The target is a polymerase nucleotidyl transferase domain-containing protein from the Parcubacteria group, and the sequence used here may be a single domain of it. The binder is an antibody Fv that sits on a mostly helical patch near the target's C-terminus.

Target sequence: MRVLDLESIRIKIAEITKRIVEEYDPEKVILFGSFAWGEPGPDSDVDLLIVKNTTDDFFERGIAVRRIIDGVLPVDILVRTPEEIKRRLMLGDSFYVNIIKNGKQLYGK

Starting Fv: VH: EVKLEESGGGLVQPGGSMKLSCVASGFNMKNYAINWVRQSPEKGLEWVAEIFQLETSYVTYYAESVKGRFTISSDKSKRSVYLQMNNLRAEDTGIYFCSLIMLPYEYWGQGTLVTVSS VL: QAVVTQESALTTSPGETVTLTCRSSTGGYADDHVANWVQEKPDHLFTGLIGGNKDRVPGVPARFSGSLIGDKAALTITGAQTDDEAIYFCALVYDELWVFGGGTKLTVL

Predicted complex (target, then binder):
């Protein structure tokens, strides 16, 4: 069994969060998935939900954030507006309910 | 009690236009989602469009098959939602329902028939 | 766009438990986090049953229950009644868009 260098990964998560906050100006950054509530393994991805007021389409949002991260850490990025999240919660979407309830908020205005 | 009533259906030629109305009442939410769903004998139920109404704004969503031809809108003061349908095709024929599909609600109107035929 | 698949027809008897299923054509359940169920009776009379995967619409009998099982959404009728004979549609939310299944005709003999 191999042990992840979790401290190194957490330092990198903090670094990319700082870059995202400074360069993208989101409303919130939320860590979810195995690094927030589970047992991360060597192949686990870091999962971030970024809440951002924007009119950009989903593809444009992804490009903007990936440029900021600049490959510091492999991360799965989900960028949603507050309205998109509200709609999903009102539909009973268990994925977003779980992220909002059990995710680790790394940043919030 | 939640009530949804559709109107405005009828016969129209291909390439024509039609506007459907949905009057919604009986719920006490500031934010809500109203959907248009159509039914035909050959395709069953097909989701068409949604308006997610917020206090001072709204967000809209469209099925790919109607994008660019149909426009969903609302008049919150009249508790009404509209579906403007342009450049109609034979495959748009069906019974059009408005529905409130969000927790705790899933309510449907009685439908309005749209027939697109030359 | 995703295709949502349901059994075309099922037959049950009064008092039996029957489960209707609903799955997307993409094979994964990662994008199917919201399932809704609706009953159709003659003359196009639609009654909402389940929203948010498992939450009964007010007034719907407790014999109707919704769940997510593996790669499928499921509607279970525990103790079917003769007036449960109807067509049952599921709808899934896929990247902000609703997609309806073809419907299951349930016969109760």
């Amino acid at each position: 069994m191999r042990v992840l260098d979790l401290e190194s990964i957490r330092i990198k998560i903090a670094e990319i969060t700082k870059r995202i906050v400074e360069e993208y100006d989101p409303e919130k950054v939320i860590l979810f998935g195995s690094f927030a509530w589970g047992e991360p393994g060597p192949d686990s991805d870091v999962d971030l939900l970024i809440v951002k007021n924007t009119t950009d389409d989903f593809f444009e949002r992804g490009i903007a954030v990936r440029r900021i991260i600049d490959g510091v850490l492999p991360v799965d990025i989900l960028v949603r507006t507050p309205e998109e999240i509200k709609r999903r919660l009102m539909l009973g979407d268990s994925f977003y309910v779980n992220i909002i309830k059990n995710g680790k908020q790394l940043y919030g205005k | 009690e939640v009530k949804l009533e559709e109107s405005g259906g009828g016969l129209v030629q291909p390439g024509g236009s039609m506007k459907l109305s949905c009057v919604a009442s009986g719920f006490n939410m500031k934010n809500y989602a109203i959907n248009w769903v159509r039914q035909s004998p050959e395709k069953g139920l097909e989701w068409v469009a949604e308006i997610f109404q917020l206090e001072t704004s709204y967000v809209t969503y469209y099925a790919e098959s109607v994008k660019g031809r149909f426009t969903i809108s609302s008049d919150k003061s009249k508790r009404s939602v509209y579906l403007q349908m342009n450049n109609l095709r034979a495959e748009d024929t069906g019974i059009y329902f408005c529905s409130l599909i969000m927790l705790p609600y899933e309510y449907w109107g009685q439908g309005t028939l749209v027939t697109v035929s030359s | 766009q995703a295709v949502v698949t349901q059994e075309s027809a099922l037959t049950t008897s009064p008092g039996e438990t029957v489960t209707l299923t609903c799955r997307s054509s993409t094979g994964g359940y990662a994008d199917d986090h919201v399932a809704n169920w609706v009953q159709e009776k003659p003359d196009h009379l639609f009654t909402g049953l389940i929203g948010g995967n498992k939450d009964r619409v007010p007034g719907v009998p407790a014999r109707f229950s919704g769940s997510l099982i593996g790669d499928k959404a499921a509607l279970t009728i525990t103790g079917a009644q003769t007036d449960d004979e109807a067509i049952y549609f599921c709808a899934l939310v896929y990247d902000e868009l609703w997609v309806f299944g073809g419907g299951t005709k349930l016969t109760v003999l």

The site runs from E83 through L91 along a helix and continues into the G92–D93 loop, with R80 on a nearby strand. It combines basic residues (R80, K86, R87, R88), acidic ones (E83, E84, D93) and the hydrophobic pair M90 and L91. Numbering is sequential along each chain, with no antibody scheme applied. Binder residues are marked heavy-chain or light-chain, and unmarked residues are the target's.

Every structure and binding effect described here is computed, and none is measured. Each step applies one or more swaps to the parent, meaning the best design so far, and is compared with it.

The first step is heavy-chain N31D in CDR-H1, and predicted binding is stronger. The asparagine rests only against M90. Aspartate keeps that contact and also reaches K86, forming a salt bridge. The likely benefit is a complementary charge added with almost no change in size. This design becomes the parent.

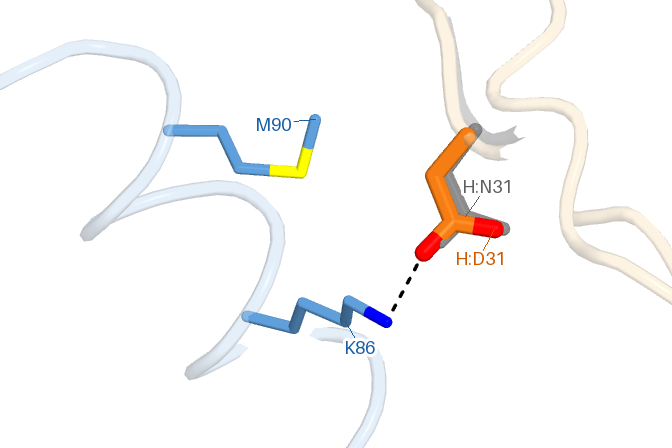
Heavy-chain N31D beside K86 and M90, with the old side chain in gray, the new one in orange and target residues in blue. The close-ups each come from a single predicted structure, whose polar contacts are dashed; the discussion ignores those that don't recur across predictions.

With heavy-chain F52R/light-chain H33S, the modelled interface deteriorates sharply. In the parent, the CDR-H2 phenylalanine lies across K86, R87 and M90, and the CDR-L1 histidine touches F95. The variant cannot be placed reliably on the target, so its contacts are unknown. An arginine facing two basic residues is a plausible problem, but the swaps are not tested separately. Both are dropped.

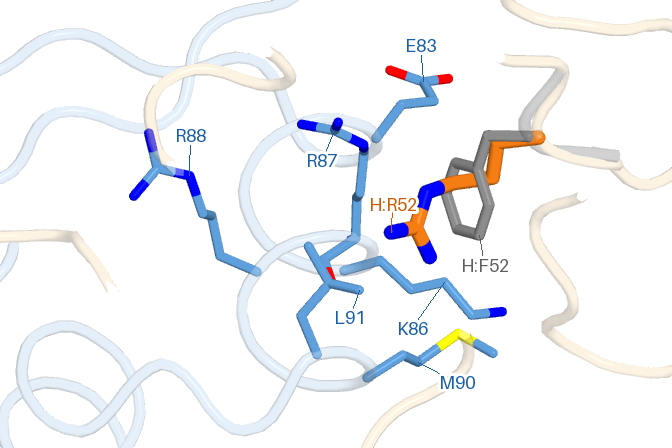
Heavy-chain F52R, laid onto the parent's pose, with E83, K86, R87, R88, M90 and L91.

Heavy-chain L54D in CDR-H2 has a negative predicted effect. Leucine lies against E83 and K86. Aspartate trades that packing for a salt bridge to K86, while heavy-chain D31 stops packing against the same lysine. K86 already has an acidic partner, so another may add too little to pay for the lost packing, especially close to E83. The leucine stays.

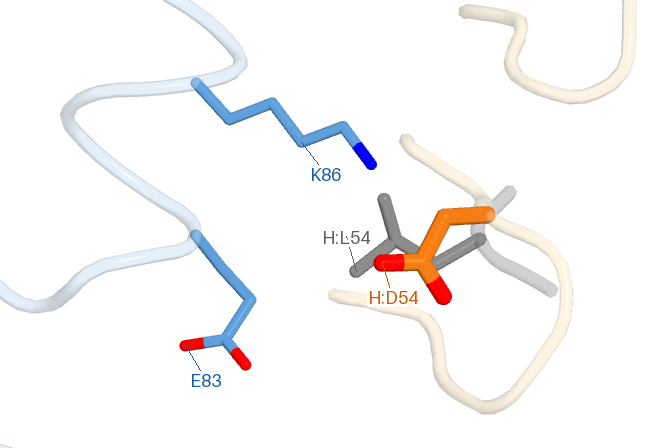
Heavy-chain L54D with E83 and K86.

Predicted binding is weaker with light-chain E96R in CDR-L3. The glutamate forms salt bridges with R80, R87 and R88, although it also sits near E84. Arginine keeps the backbone hydrogen bond to R87, pairs with E84 and touches F58, but approaches the like-charged R61. Neighbouring CDR-L3 residues gain contacts too, apparently not enough to offset reversing a charge in such basic surroundings. The parent is unchanged.

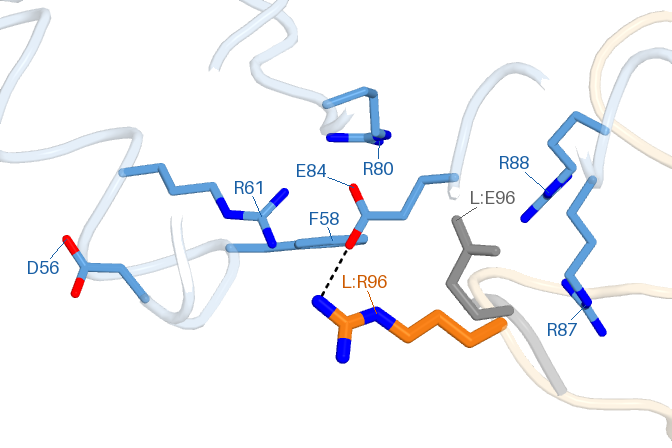
Light-chain E96R among D56, F58, R61, R80, E84, R87 and R88.

The next step is heavy-chain E50D/light-chain Y29F, and its predicted effect is strongly negative. The CDR-H2 acid forms a salt bridge with R87 at either length, and the CDR-L1 position makes no consistent target contact as tyrosine or phenylalanine. The contacts do not explain the loss. Neither swap is kept.

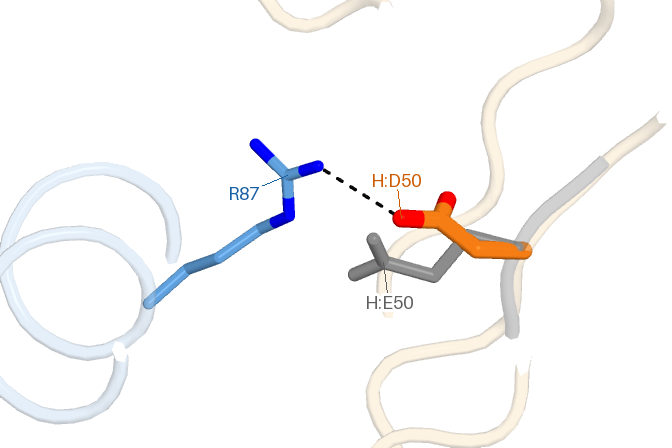
Heavy-chain E50D with R87.

Heavy-chain F52W makes the modelled interface deteriorate. Tryptophan covers K86, R87 and M90 as phenylalanine does, and extends to E83. However, the Fv shifts on the target, heavy-chain D31 loses its packing on K86, and heavy-chain L54 comes away from E83. The larger ring seems to gain its extra reach at its neighbours' expense, and phenylalanine is retained.

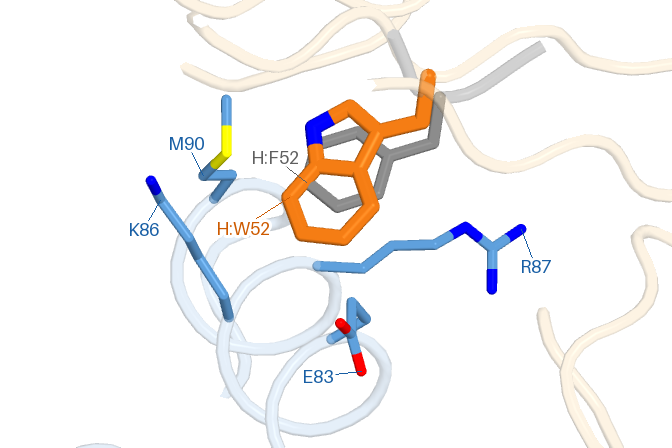
Heavy-chain F52W with E83, K86, R87 and M90.

For heavy-chain D31E/E50V, predicted binding is much weaker. The parent uses these two acids to pair with K86 and R87 respectively, and the variant yields no dependable model of the complex. Valine cannot form the R87 salt bridge, and the longer glutamate may fit less well at K86, but their shares of the loss are unknown. The pair is discarded.

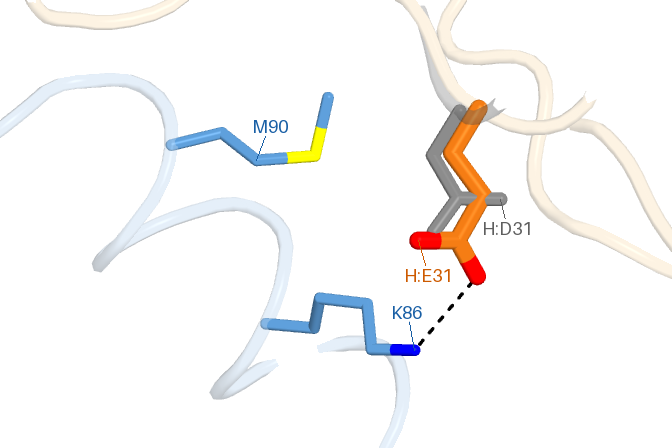
Heavy-chain D31E with K86 and M90.

Light-chain V34R in CDR-L1 has a large negative predicted effect. Valine sits against L91 and D93. Arginine forms a salt bridge with D93 but no longer touches L91, while light-chain E96 picks up F58. A long, charged side chain may be hard to accommodate beside L91 and R88, even with an acid to pair with. Valine remains.

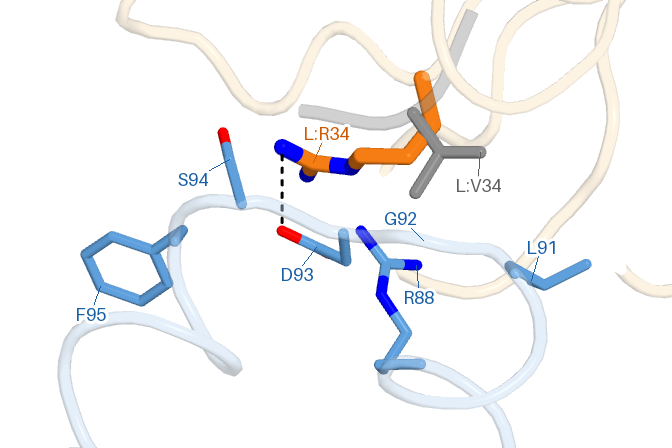
Light-chain V34R with R88, L91, G92, D93, S94 and F95.

The modelled interface deteriorates greatly with light-chain V93W in CDR-L3. Valine only grazes R88 and L91, whereas tryptophan presses against both and against R87. Light-chain D31 also gains F95, and light-chain E96 gains F58. These added contacts do not account for the result, though the ring may simply be too bulky for the space. The swap is dropped.

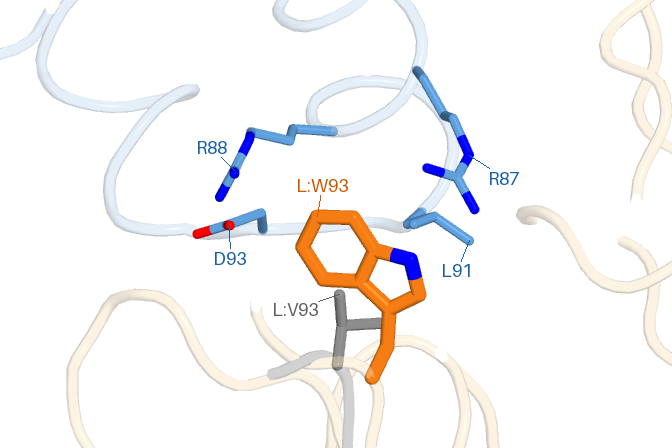
Light-chain V93W with R87, R88, L91 and D93.

Heavy-chain A33I/light-chain D95G gives stronger predicted binding. In CDR-H1, alanine has no stable hold on the target, while isoleucine reaches M90 and L91. In CDR-L3, an aspartate that just brushes R88 gives way to a glycine whose backbone hydrogen-bonds to R87 and R88. Heavy-chain F52 gains E83, as heavy-chain V59 leaves it. Light-chain V34 loses L91, and light-chain E96 loses its R87 salt bridge.

Better coverage of the hydrophobic pair and a closer approach of the flexible glycine backbone could each help, and neither swap can be credited alone. Both go into the new parent.

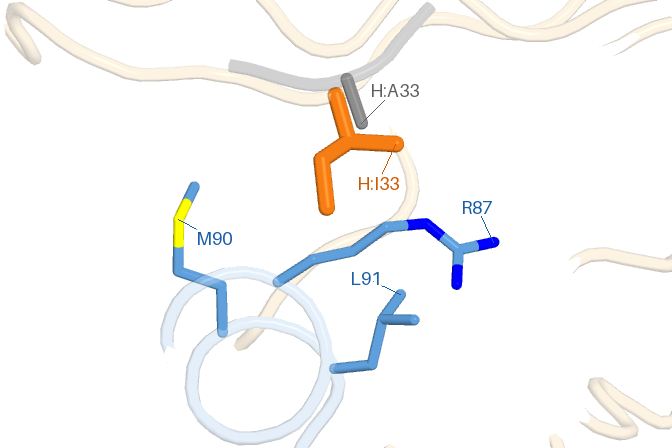
Heavy-chain A33I with R87, M90 and L91.

Heavy-chain F52L leaves predicted binding about the same. Leucine keeps the contacts with E83, R87 and M90 but gives up K86, and heavy-chain V59 returns to E83. This suggests that the position needs a hydrophobic side chain of suitable size, not necessarily an aromatic one. With no clear gain, the parent keeps phenylalanine.

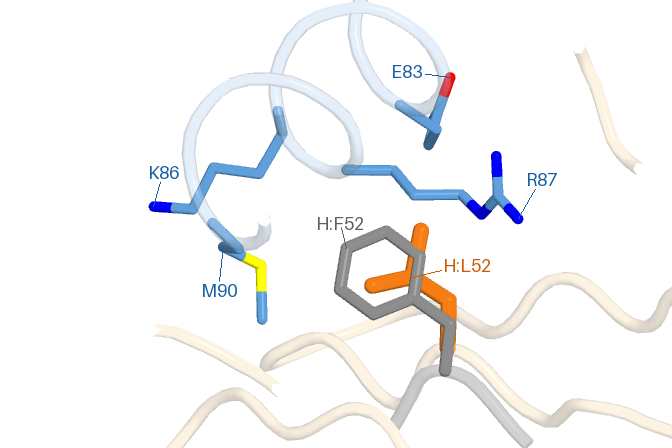
Heavy-chain F52L with E83, K86, R87 and M90.

The predicted effect of heavy-chain D31T/L103Y is negative. Threonine touches M90 but gives up the K86 salt bridge. In CDR-H3, tyrosine preserves leucine's main-chain hydrogen bond with M90 and its packing on L91 and G92, and adds packing on M90. Meanwhile heavy-chain F52 loses E83 and M90, and heavy-chain M102 loses M90. Either the missing charge pair or the disturbed packing could be responsible. Neither swap carries forward.

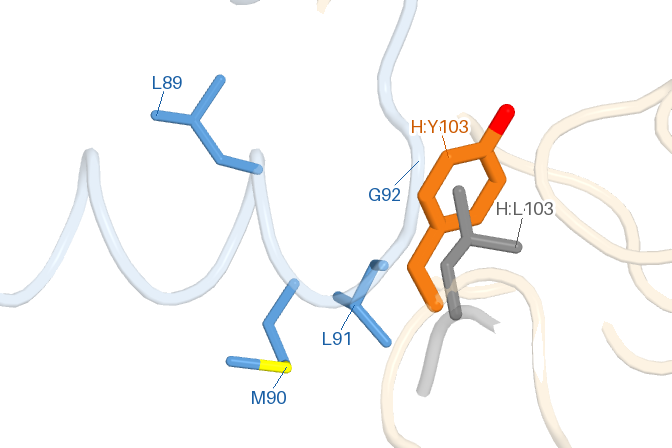
Heavy-chain L103Y with L89, M90, L91 and G92.

Heavy-chain M102A in CDR-H3 weakens predicted binding. Methionine lies against M90, which alanine scarcely reaches. Heavy-chain F52 also loses E83 and heavy-chain L103 loses G92, although light-chain V34 regains L91. The long side chain probably helps enclose M90 and steady the surrounding loops, and it stays in the parent.

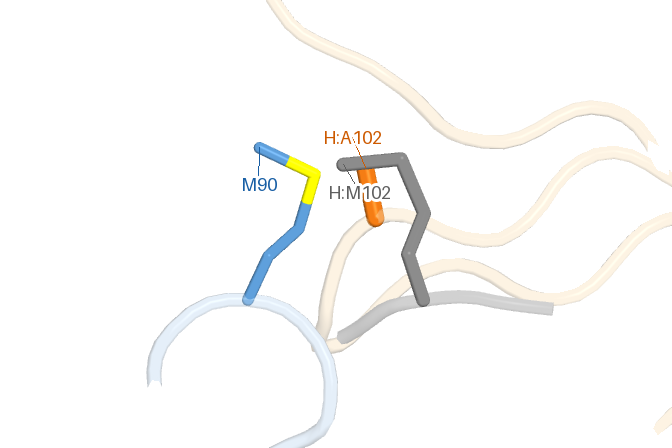
Heavy-chain M102A with M90.

With light-chain V34L/D55N, the predicted effect is roughly neutral. Leucine extends the CDR-L1 contact from D93 alone to R88 and L91 as well. The CDR-L2 position has no lasting target contact before or after. In this pairing, a slightly larger aliphatic residue in CDR-L1 appears tolerated without being an advantage, so the parent stands.

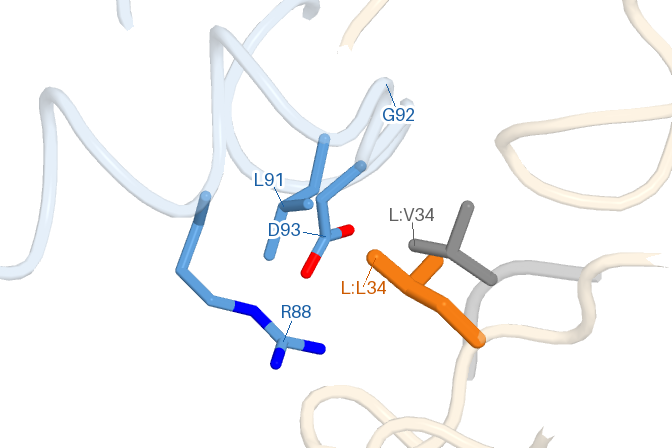
Light-chain V34L with R88, L91, G92 and D93.

When heavy-chain L103Y is made alone, the modelled interface deteriorates. Tyrosine still covers L91 and G92, but the main-chain hydrogen bond with M90 is gone, and heavy-chain I33 and M102 both lose M90. The hydrogen bond survives in the earlier pairing with heavy-chain D31T, so the feature common to both variants is lost packing around M90. The larger ring probably displaces its neighbours, and leucine is kept.

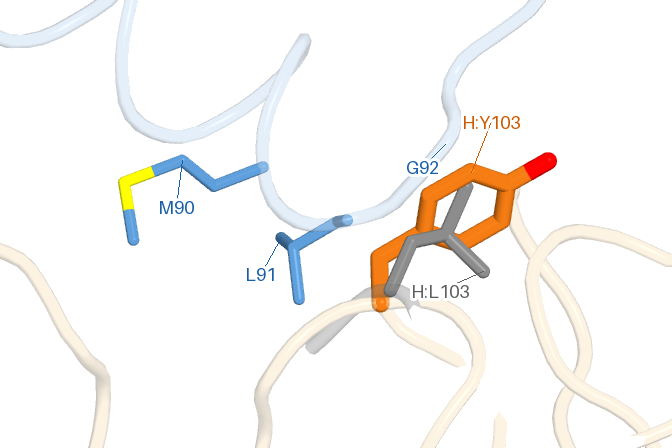
Heavy-chain L103Y with M90, L91 and G92.

Predicted binding is far weaker for heavy-chain I33F/F52N. The new CDR-H1 phenylalanine adds R87 to isoleucine's contacts with M90 and L91. In CDR-H2, broad coverage of E83, K86, R87 and M90 shrinks to a glancing touch of asparagine on R87. Light-chain G95 loses its hydrogen bond to R87, while light-chain H33 and V34 gain F95 and L91 respectively. Lost hydrophobic coverage in CDR-H2 is a likely cause, though crowding in CDR-H1 may contribute. Both swaps are dropped.

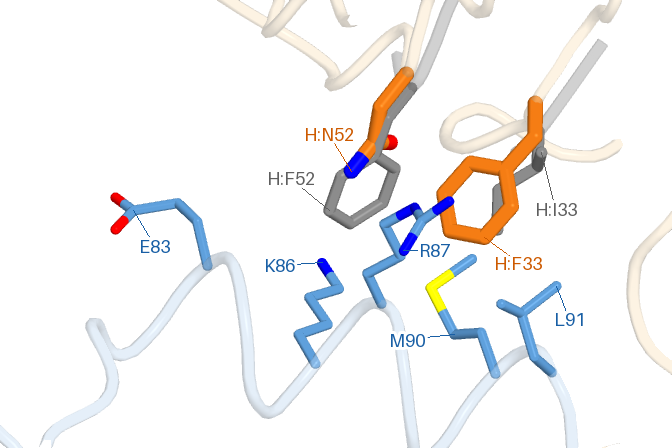
Heavy-chain I33F/F52N with E83, K86, R87, M90 and L91.

The best design overall carries heavy-chain N31D/A33I and light-chain D95G. Its predicted binding is much stronger than that of the starting Fv, and the interface is modelled with moderate confidence.

Final Fv: VH: EVKLEESGGGLVQPGGSMKLSCVASGFNMKDYIINWVRQSPEKGLEWVAEIFQLETSYVTYYAESVKGRFTISSDKSKRSVYLQMNNLRAEDTGIYFCSLIMLPYEYWGQGTLVTVSS VL: QAVVTQESALTTSPGETVTLTCRSSTGGYADDHVANWVQEKPDHLFTGLIGGNKDRVPGVPARFSGSLIGDKAALTITGAQTDDEAIYFCALVYGELWVFGGGTKLTVL

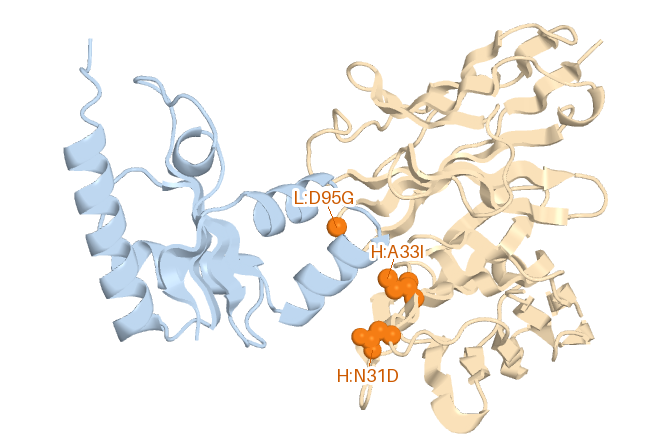
The whole final complex, with the target in pale blue, the binder in pale orange and side chains that differ from the start as orange spheres.

On this target, the predictions favor close hydrophobic packing around M90 and L91, bordered by partners for the basic residues. The packing comes from heavy-chain I33, F52, M102 and L103, with light-chain W98 against L91. Heavy-chain position 52 accepts phenylalanine or leucine, position 102 does better with methionine than alanine, and position 103 does better with leucine than tyrosine. Heavy-chain L54 and light-chain V34 suit aliphatic side chains, even though they face charged residues.

At the border, the predictions favor heavy-chain D31 for K86 and retain heavy-chain E50 for R87, with heavy-chain Y61 lying against the same arginine. In the final model, light-chain D32 pairs with R80, and the backbone hydrogen bonds of light-chain G95 and E96 hold the R87–R88 stretch. Glutamate is preferred to arginine at light-chain position 96, although its original salt bridges are absent from that model.

The predictions disfavor tryptophan at heavy-chain 52 or light-chain 93, and variants with a polar or basic residue at heavy-chain 52 fare badly, though always alongside a second swap. They also disfavor trading aliphatic packing for a new salt bridge at heavy-chain 54 or light-chain 34. An added contact is worth judging by what the neighbouring residues lose.